# A nanobody and a Janibacter STAS domain, variant by variant

Our target was a STAS domain-containing protein from Janibacter.

Target sequence, possibly one domain of the protein: MTALTPVGGVGATRVRVHVPFDLRHSADLRQGFVTAIREGSELLVDISDSTVVDQVGFATLVGAHARAARAGRRLRFTGADERTTRLLRRAGLVRLLEDAPAPSRLRPSLAV

Starting nanobody, numbered sequentially along the chain: QVQLQESGGGLVQPGGSLRLSCAASGFTSNNAVMSWVRQAPGEGREWVSAIVVSNGITYYADSVKGRFTIARDNVKNTLYLLMDSLKSDDTAVYYCARLDFSRGSGDFSVIWGQGTQVTVSS

This is the structural model for those sequences.
């Protein structure tokens, strides 16, 4: 199974992730993101069939967003489950999921 | 509980170099990601670099790749960001973060430092 596949018809700017974000799939995910990232437009990554499992998966997800930004491409994630959403919110990265204005008023929580 | 404290920020001219440090105190595990995140005035946070603690694999934002190096000293429990060829666009508060994941349960925790200012100005 390919880690990422296009979704929709001609000119689609959406891909779907078919594997969890974890250590075992990280190389395939990275390669899939390299292939999916192209010049000049928004890329919507559907993770509704996936979740962030471990630290390597988290780093792979965040790293894909950063790579897209260098290519001049806006990358956003859609369909995140509750666990992934909570993780990104606590990490101060909820804007990776947003189509709406960013919630810039939130501060990272300190765990003590 | 883990606490993180950044240091090493300062004022530097374009083309200059800085080394940021993030000292960790308290109990730590290997099932974690440590990262640097920066925030420029009036902007949202931008992820900069990360290291997977268990295996040392590193990731970089493309905006800093080739100029910044993330490293960790396991003995001192200290994370570093070596910044070379600094540009005015690198001006920001730099935060250290640690994400710990529980094995098998999917639980996690996130710890942030207080940040250190880096200013690149001629």
């Amino acid at each position: 199974m390919t880690a990422l596949t296009p979704v929709g018809g001609v000119g689609a700017t959406r891909v779907r992730v078919h594997v969890p974000f974890d250590l075992r799939h990280s190389a395939d995910l990275r390669q899939g993101f390299v292939t999916a990232i192209r010049e000049g437009s928004e890329l919507l990554v559907d993770i509704s069939d996936s979740t962030v499992v471990d630290q390597v998966g988290f780093a792979t997800l965040v790293g894909a967003h950063a790579r897209a930004a260098r290519a001049g491409r806006r990358l956003r994630f859609t369909g995140a489950d509750e666990r992934t959403t909570r993780l990104l919110r606590r990490a101060g990265l909820v804007r990776l999921l947003e189509d709406a204005p960013a919630p810039s008023r939130l501060r990272p929580s300190l765990a003590v | 509980q883990v606490q993180l404290q950044e240091s090493g920020g300062g004022l530097v001219q374009p083309g200059g170099s800085l080394r940021l440090s993030c000292a960790a105190s308290g109990f730590t595990s290997n099932n974690a990601v440590m990262s640097w995140v920066r925030q420029a005035p009036g902007e949202g946070r931008e992820w900069v670099s990360a290291i997977v603690v268990s295996n040392g694999i590193t990731y970089y934002a493309d905006s800093v790749k080739g100029r910044f190096t993330i490293a960790r000293d396991n003995v001192k429990n200290t994370l570093y960001l070596l910044m070379d060829s600094l540009k005015s666009d690198d001006t920001a508060v730099y935060y250290c973060a640690r994400l710990d994941f529980s094995r098998g349960s999917g639980d996690f925790s996130v710890i942030w430092g207080q940040g250190t200012q880096v200013t690149v100005s001629s």

All structures and binding changes here came from computer predictions, and none was measured.

## CDR3 and the target's helices

We began with two replacements in the binder's CDR3, p.Phe101Asn and p.Gly106Asp. Phe101 lay against the target's Asp54, Gln55, Phe58 and Leu87, while the backbone of Gly106 hydrogen-bonded to target Arg83. The predicted direction for binding was downward. The model could not place this variant reliably, so we had no new contacts to inspect. Losing a ring beside hydrophobic residues may have hurt, but either replacement could have been responsible. The starting design remained the parent, by which I mean the best design so far.

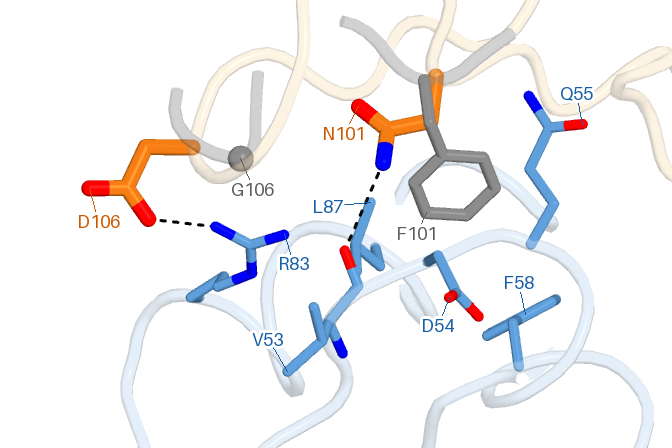
Binder replacements p.Phe101Asn and p.Gly106Asp, with old side chains gray, new ones orange, and target residues including Phe58, Arg83 and Leu87 blue. In every panel, a dashed line is a polar contact in that particular model; the text follows the consensus of the predictions, so the two can differ.

Next came p.Phe108Asn, at a ring that rested on the target's Arg86, Leu87 and Arg90. Should the binder carry it, affinity was expected to hold about steady, and we kept the parent. Asn108 found no lasting partner, and the binder shifted. Its Gly106 lost the bond to target Arg83, its Trp47 and Tyr59 reached target Leu93 and Gly63 respectively, and its Lys65 approached the similarly charged target Arg70. Perhaps the gains and losses canceled.

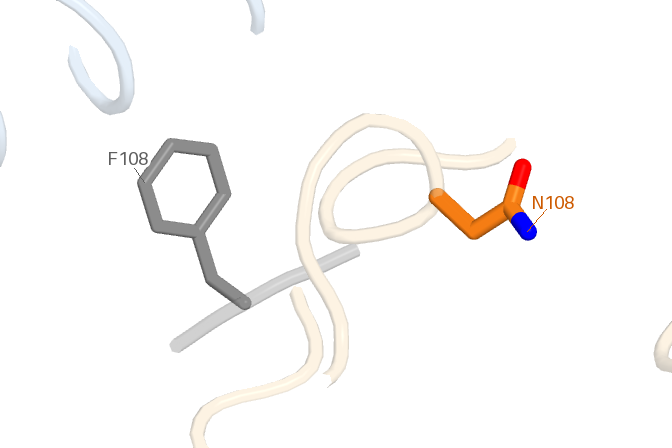
The site of p.Phe108Asn, with the old binder laid onto the new pose.

What about p.Phe101Tyr? This added a hydroxyl to the ring that touched target Asp54, Gln55, Phe58 and Leu87. For this variant, predicted binding was lower. No dependable arrangement emerged, so I can only suggest that the site had little room for a polar tip.

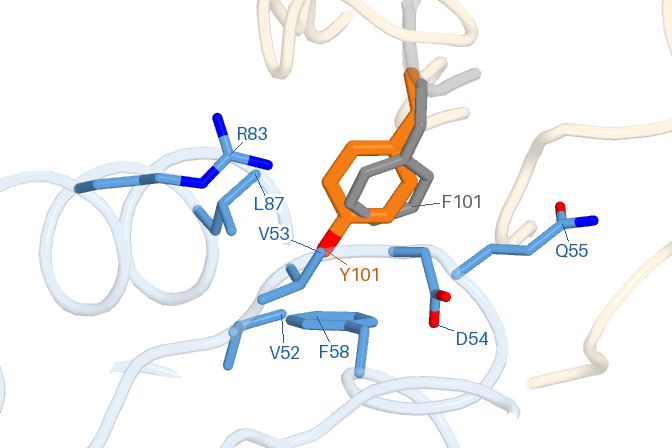
Binder p.Phe101Tyr among target residues including Val53, Asp54, Gln55, Phe58 and Leu87.

With p.Phe101Leu, the same ring, among the same neighbors, gave way to a branched aliphatic side chain. Under this replacement, the modeled interface became weaker, and the binder's placement was uncertain. Being hydrophobic was apparently not enough here; the ring's size and flat face may have mattered too.

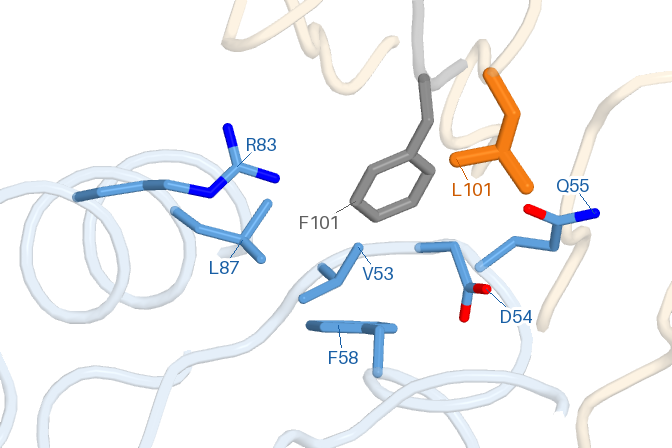
The p.Phe101Leu variant laid onto the earlier pose, near target Asp54, Gln55, Phe58 and Leu87.

Then p.Ser54Asn in CDR2 arrived together with p.Phe108Leu. Binder Ser54 only grazed target Gln55, whereas Phe108 lay on target Arg86, Leu87 and Arg90. Compared with the parent, this variant was a weaker predicted binder. It gave no trustworthy complex, and we could not divide the loss between the replacements.

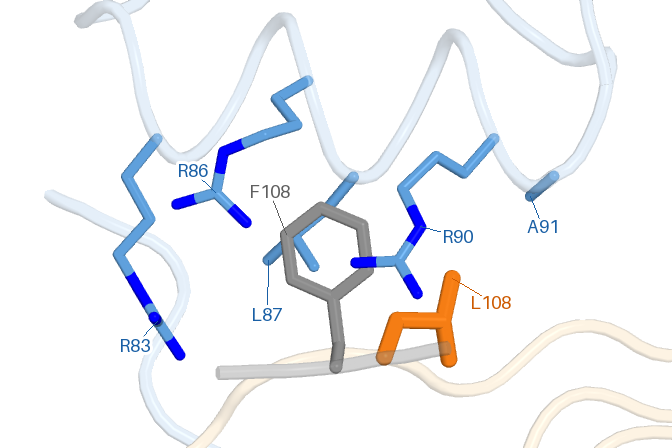
Binder p.Phe108Leu beside target Arg83, Arg86, Leu87, Arg90 and Ala91.

Another pair, p.Phe101His and p.Gly106His, altered the ring beside target Phe58 and Leu87 and the glycine bonded to target Arg83. When the pair was modeled, the complex was destabilized, and its geometry was left unclear. Histidine is aromatic but smaller and more polar than phenylalanine, and much bulkier than glycine. Either difference could have contributed. Our parent was still the starting design.

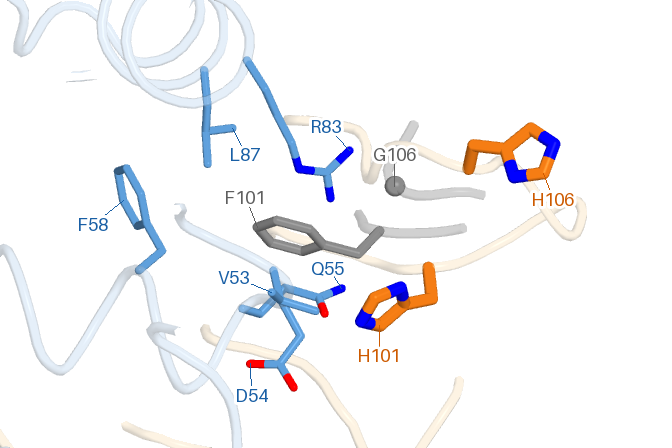
Binder p.Phe101His and p.Gly106His with target residues including Gln55, Phe58, Arg83 and Leu87.

## Around target Phe58 and Gln55

Now consider p.Leu99Ile, which moved a side-chain branch closer to the backbone at a CDR3 residue touching target Phe58. The predicted direction for binding was sharply upward, and this variant became the parent. Ile99 kept Phe58 and also reached target Ala91. The binder shifted, bringing its Trp47 onto target Leu93, its Tyr59 onto target Gly63, and its Lys65 near target Arg70.

You saw those same outlying contacts with p.Phe108Asn, where they brought no net benefit. Here, plausibly, the new shape improved the fit without sacrificing other CDR3 contacts.

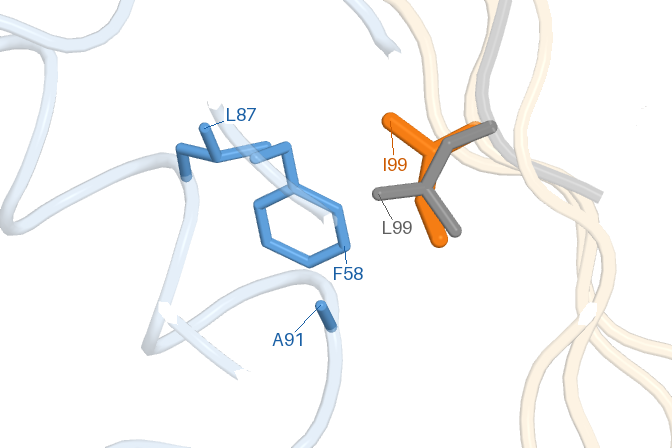
Binder p.Leu99Ile beside target Phe58, Leu87 and Ala91.

On that parent, p.Val52Leu lengthened a CDR2 side chain that only brushed target Gln55, Val56 and Ala59. Should the binder carry it, affinity was predicted to fall, so the parent stayed. Leu52 did settle against those residues, but binder Ile99 lost target Ala91. Closer packing in one place may have loosened it in another.

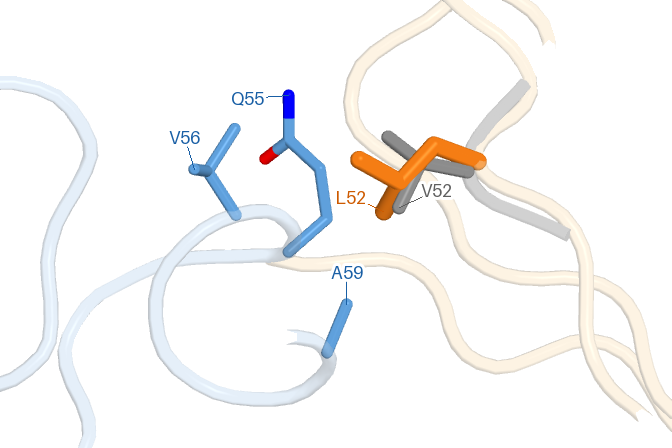
Binder p.Val52Leu facing target Gln55, Val56 and Ala59.

Next, p.Ile99Trp put a large double ring where isoleucine met target Phe58 and Ala91. For this variant, computed binding was lower, and Ile99 was retained. Tryptophan kept those partners and added target Leu87 and Arg90, but the binder's framework contacts rearranged. Trp47 left target Ala66 for Phe58 and Ala91, hydrogen-bonding to the latter's backbone. Binder Trp112 lost both its bond to the target Arg90 backbone and its contact with Ala91. The extra bulk probably displaced more useful interactions than it supplied.

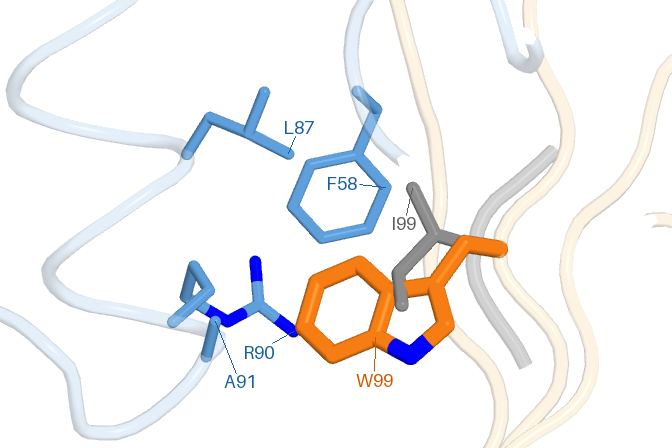
Binder p.Ile99Trp with target Phe58, Leu87, Arg90 and Ala91.

The next variant combined p.Asn31Arg in CDR1 with p.Val52Leu. In the parent, Asn31 leaned on target Gln55, and Val52 skimmed target Gln55, Val56 and Ala59. Under this pair, the predicted interface became stronger, and both replacements were carried forward. Arg31 still touched Gln55, while Leu52 pressed against Gln55 and Ala59.

Remember that Leu52 alone had been unfavorable on this very parent. Arg31 therefore made the difference in that setting, although we never saw it without Leu52. Attraction to nearby target Asp54 was conceivable, but no salt bridge appeared, and the contacts did not explain the gain.

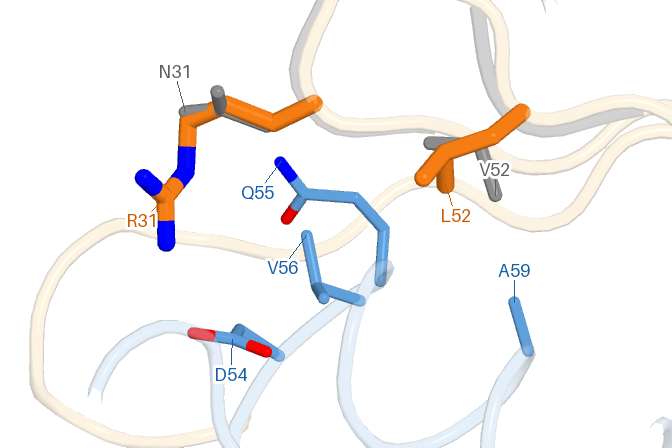
Binder p.Asn31Arg and p.Val52Leu near target Asp54, Gln55, Val56 and Ala59.

## The loop beside target Arg83

Back in CDR3, p.Ser105Asp introduced a negative charge where serine made only glancing contact with target Arg83. This variant was a stronger predicted binder than its parent, and took its place. Asp105 itself had no consistent target contact. Instead, binder Asp107 formed a salt bridge with Arg83, while binder Trp47 gained target His65 and binder Tyr59 gained target Val62. My reading is that the effect was indirect, through the loop's shape or its overall charge near an arginine-rich helix.

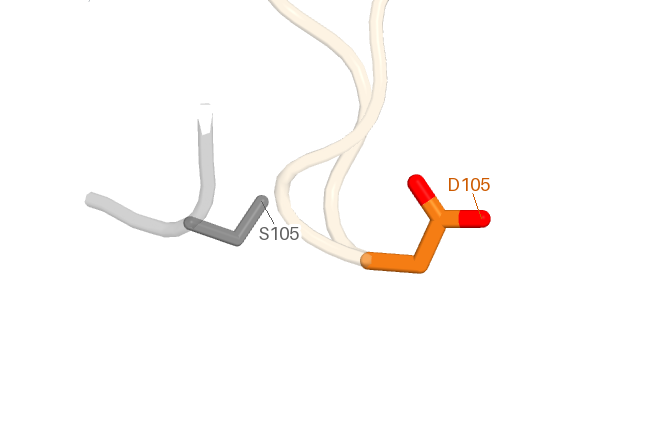
The site of p.Ser105Asp, with the old binder superimposed on the new pose.

Next door, p.Gly106Ala added a methyl group to the residue whose backbone bonded to target Arg83. When this was modeled, the complex was destabilized, so glycine stayed. The backbone bond survived, but binder Asp107 lost its salt bridge to Arg83, and binder Trp47 lost target His65. Glycine permits backbone angles that other residues resist, and the loop may have relied on that freedom.

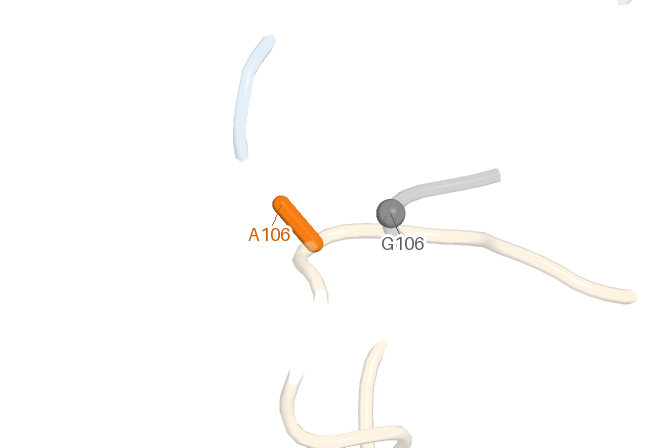
A close view of p.Gly106Ala in the binder.

## CDR2 along target Val62

With p.Ala50Val, we enlarged a side chain that scarcely reached target Val62. Predicted binding moved in neither direction to speak of, and the parent was kept. Val50 made fuller contact with Val62, and binder Glu46 met target Arg95. However, binder Tyr59 lost Val62 and binder Trp47 lost target His65, which looked like an even trade.

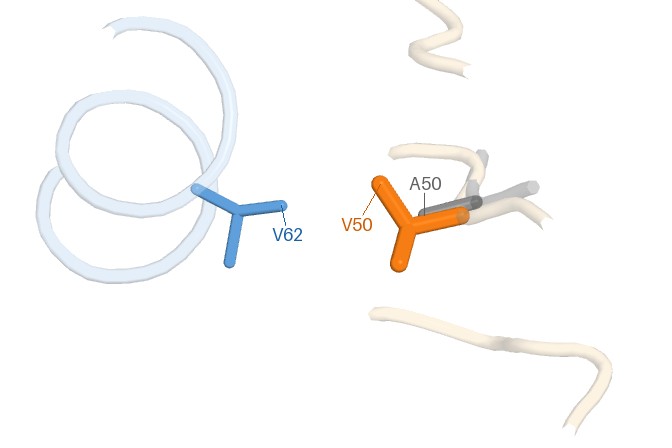
Binder p.Ala50Val next to target Val62.

Then came p.Tyr59His, at a binder ring lying across target Ala59, Val62 and Gly63. Should the binder carry it, affinity was expected to stay much the same, and it was not adopted. His59 kept Val62 and Gly63 and hydrogen-bonded to the backbone of target Ala59, while binder Phe101 gained target Val52. The new bond may have compensated for the smaller ring.

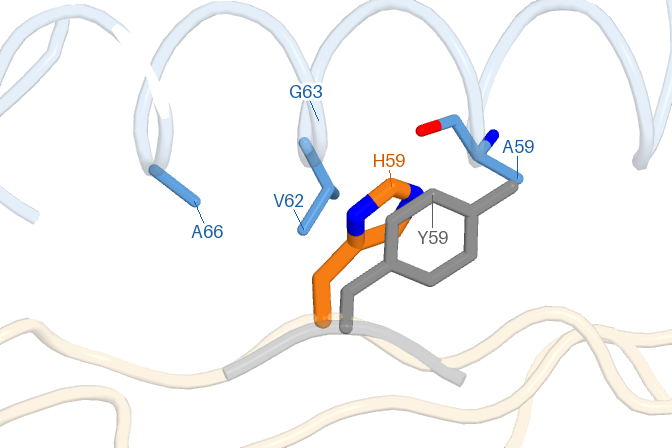
Binder p.Tyr59His alongside target Ala59, Val62, Gly63 and Ala66.

## CDR3 around target Leu87

Here p.Phe108Leu came on its own. In this parent, Phe108 spread across target Arg83, Arg86, Leu87 and Arg90. For this variant, predicted binding was far lower. Leu108 retained only Leu87. Binder Asp107 lost its bridge to Arg83, and binder Trp47 came away from target His65 and Ala66.

A broad ring can lie along arginine side chains, and it probably supported this arrangement. Yet asparagine had been tolerated here in the starting design, where the binder shifted, so the ring's value may have depended on the pose and the surrounding sequence.

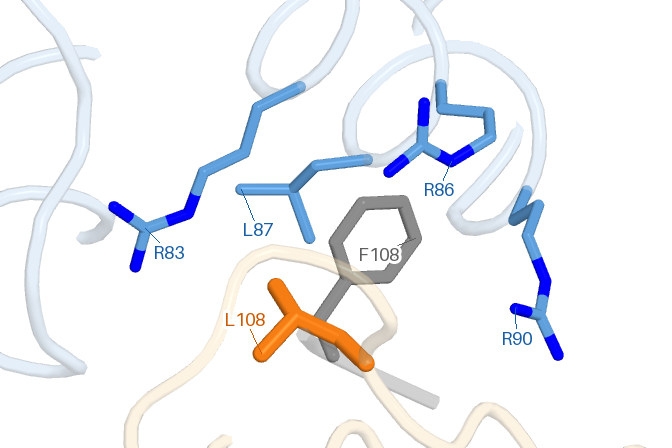
Binder p.Phe108Leu facing target Arg83, Arg86, Leu87 and Arg90.

On the same parent, p.Ile99Tyr was paired with p.Phe101Leu. Ile99 touched target Phe58 and Ala91, and Phe101 sat among target Val53, Asp54, Gln55, Phe58 and Leu87. Under these replacements, the computed interface became much weaker, with no reliable placement of the binder. A bulky ring at position 99 and leucine at 101 had each been unfavorable before, so both may have contributed.

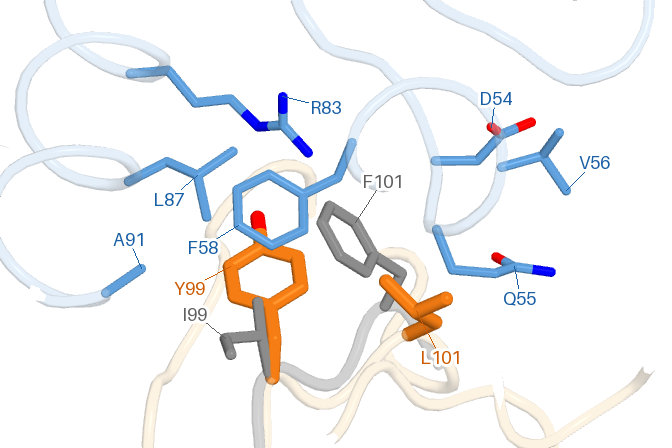
The variant with p.Ile99Tyr and p.Phe101Leu laid onto the earlier pose, near target Gln55, Phe58, Leu87 and Ala91.

## The whole interface

The best design carried p.Asn31Arg, p.Val52Leu, p.Leu99Ile and p.Ser105Asp. Its predicted binding was far better than the starting design's, and its interface was modeled with confidence.

Its sequence was: QVQLQESGGGLVQPGGSLRLSCAASGFTSNRAVMSWVRQAPGEGREWVSAILVSNGITYYADSVKGRFTIARDNVKNTLYLLMDSLKSDDTAVYYCARIDFSRGDGDFSVIWGQGTQVTVSS

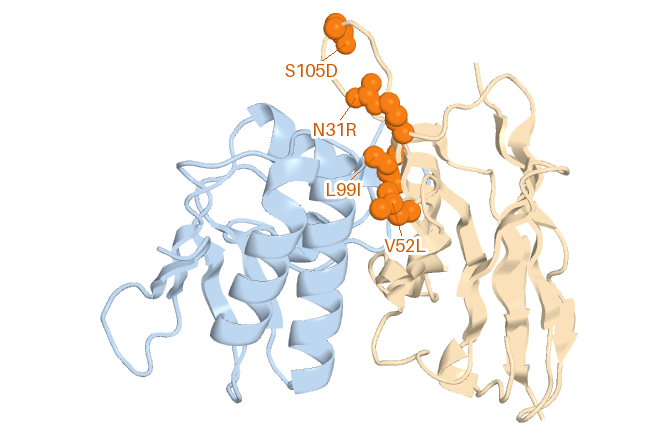
The whole final complex, with the target pale blue, the binder pale orange, and side chains that differ from the start as orange spheres.

So what did the predictions favor? Around target Phe58, Leu87 and Ala91, they favored hydrophobic side chains of particular shapes: isoleucine at binder position 99 and phenylalanine at 101. Along the target's arginine-rich helix, they favored an acidic loop with Asp105, a flexible Gly106 and, in the final pose, Phe108. There, binder Asp107 formed salt bridges with target Arg83 and Arg86.

Near target Gln55, binder Leu52 was favored only in company with Arg31. Binder Trp47 and Trp112 supplied framework contacts but were never replaced, while position 50 accepted alanine or valine and position 59 tyrosine or histidine.

The predictions argued against replacing binder Phe101, putting large rings at 99, adding a side chain at 106, or using leucine at 108. Above all, they did not reward closer packing at one position when it cost established contacts elsewhere.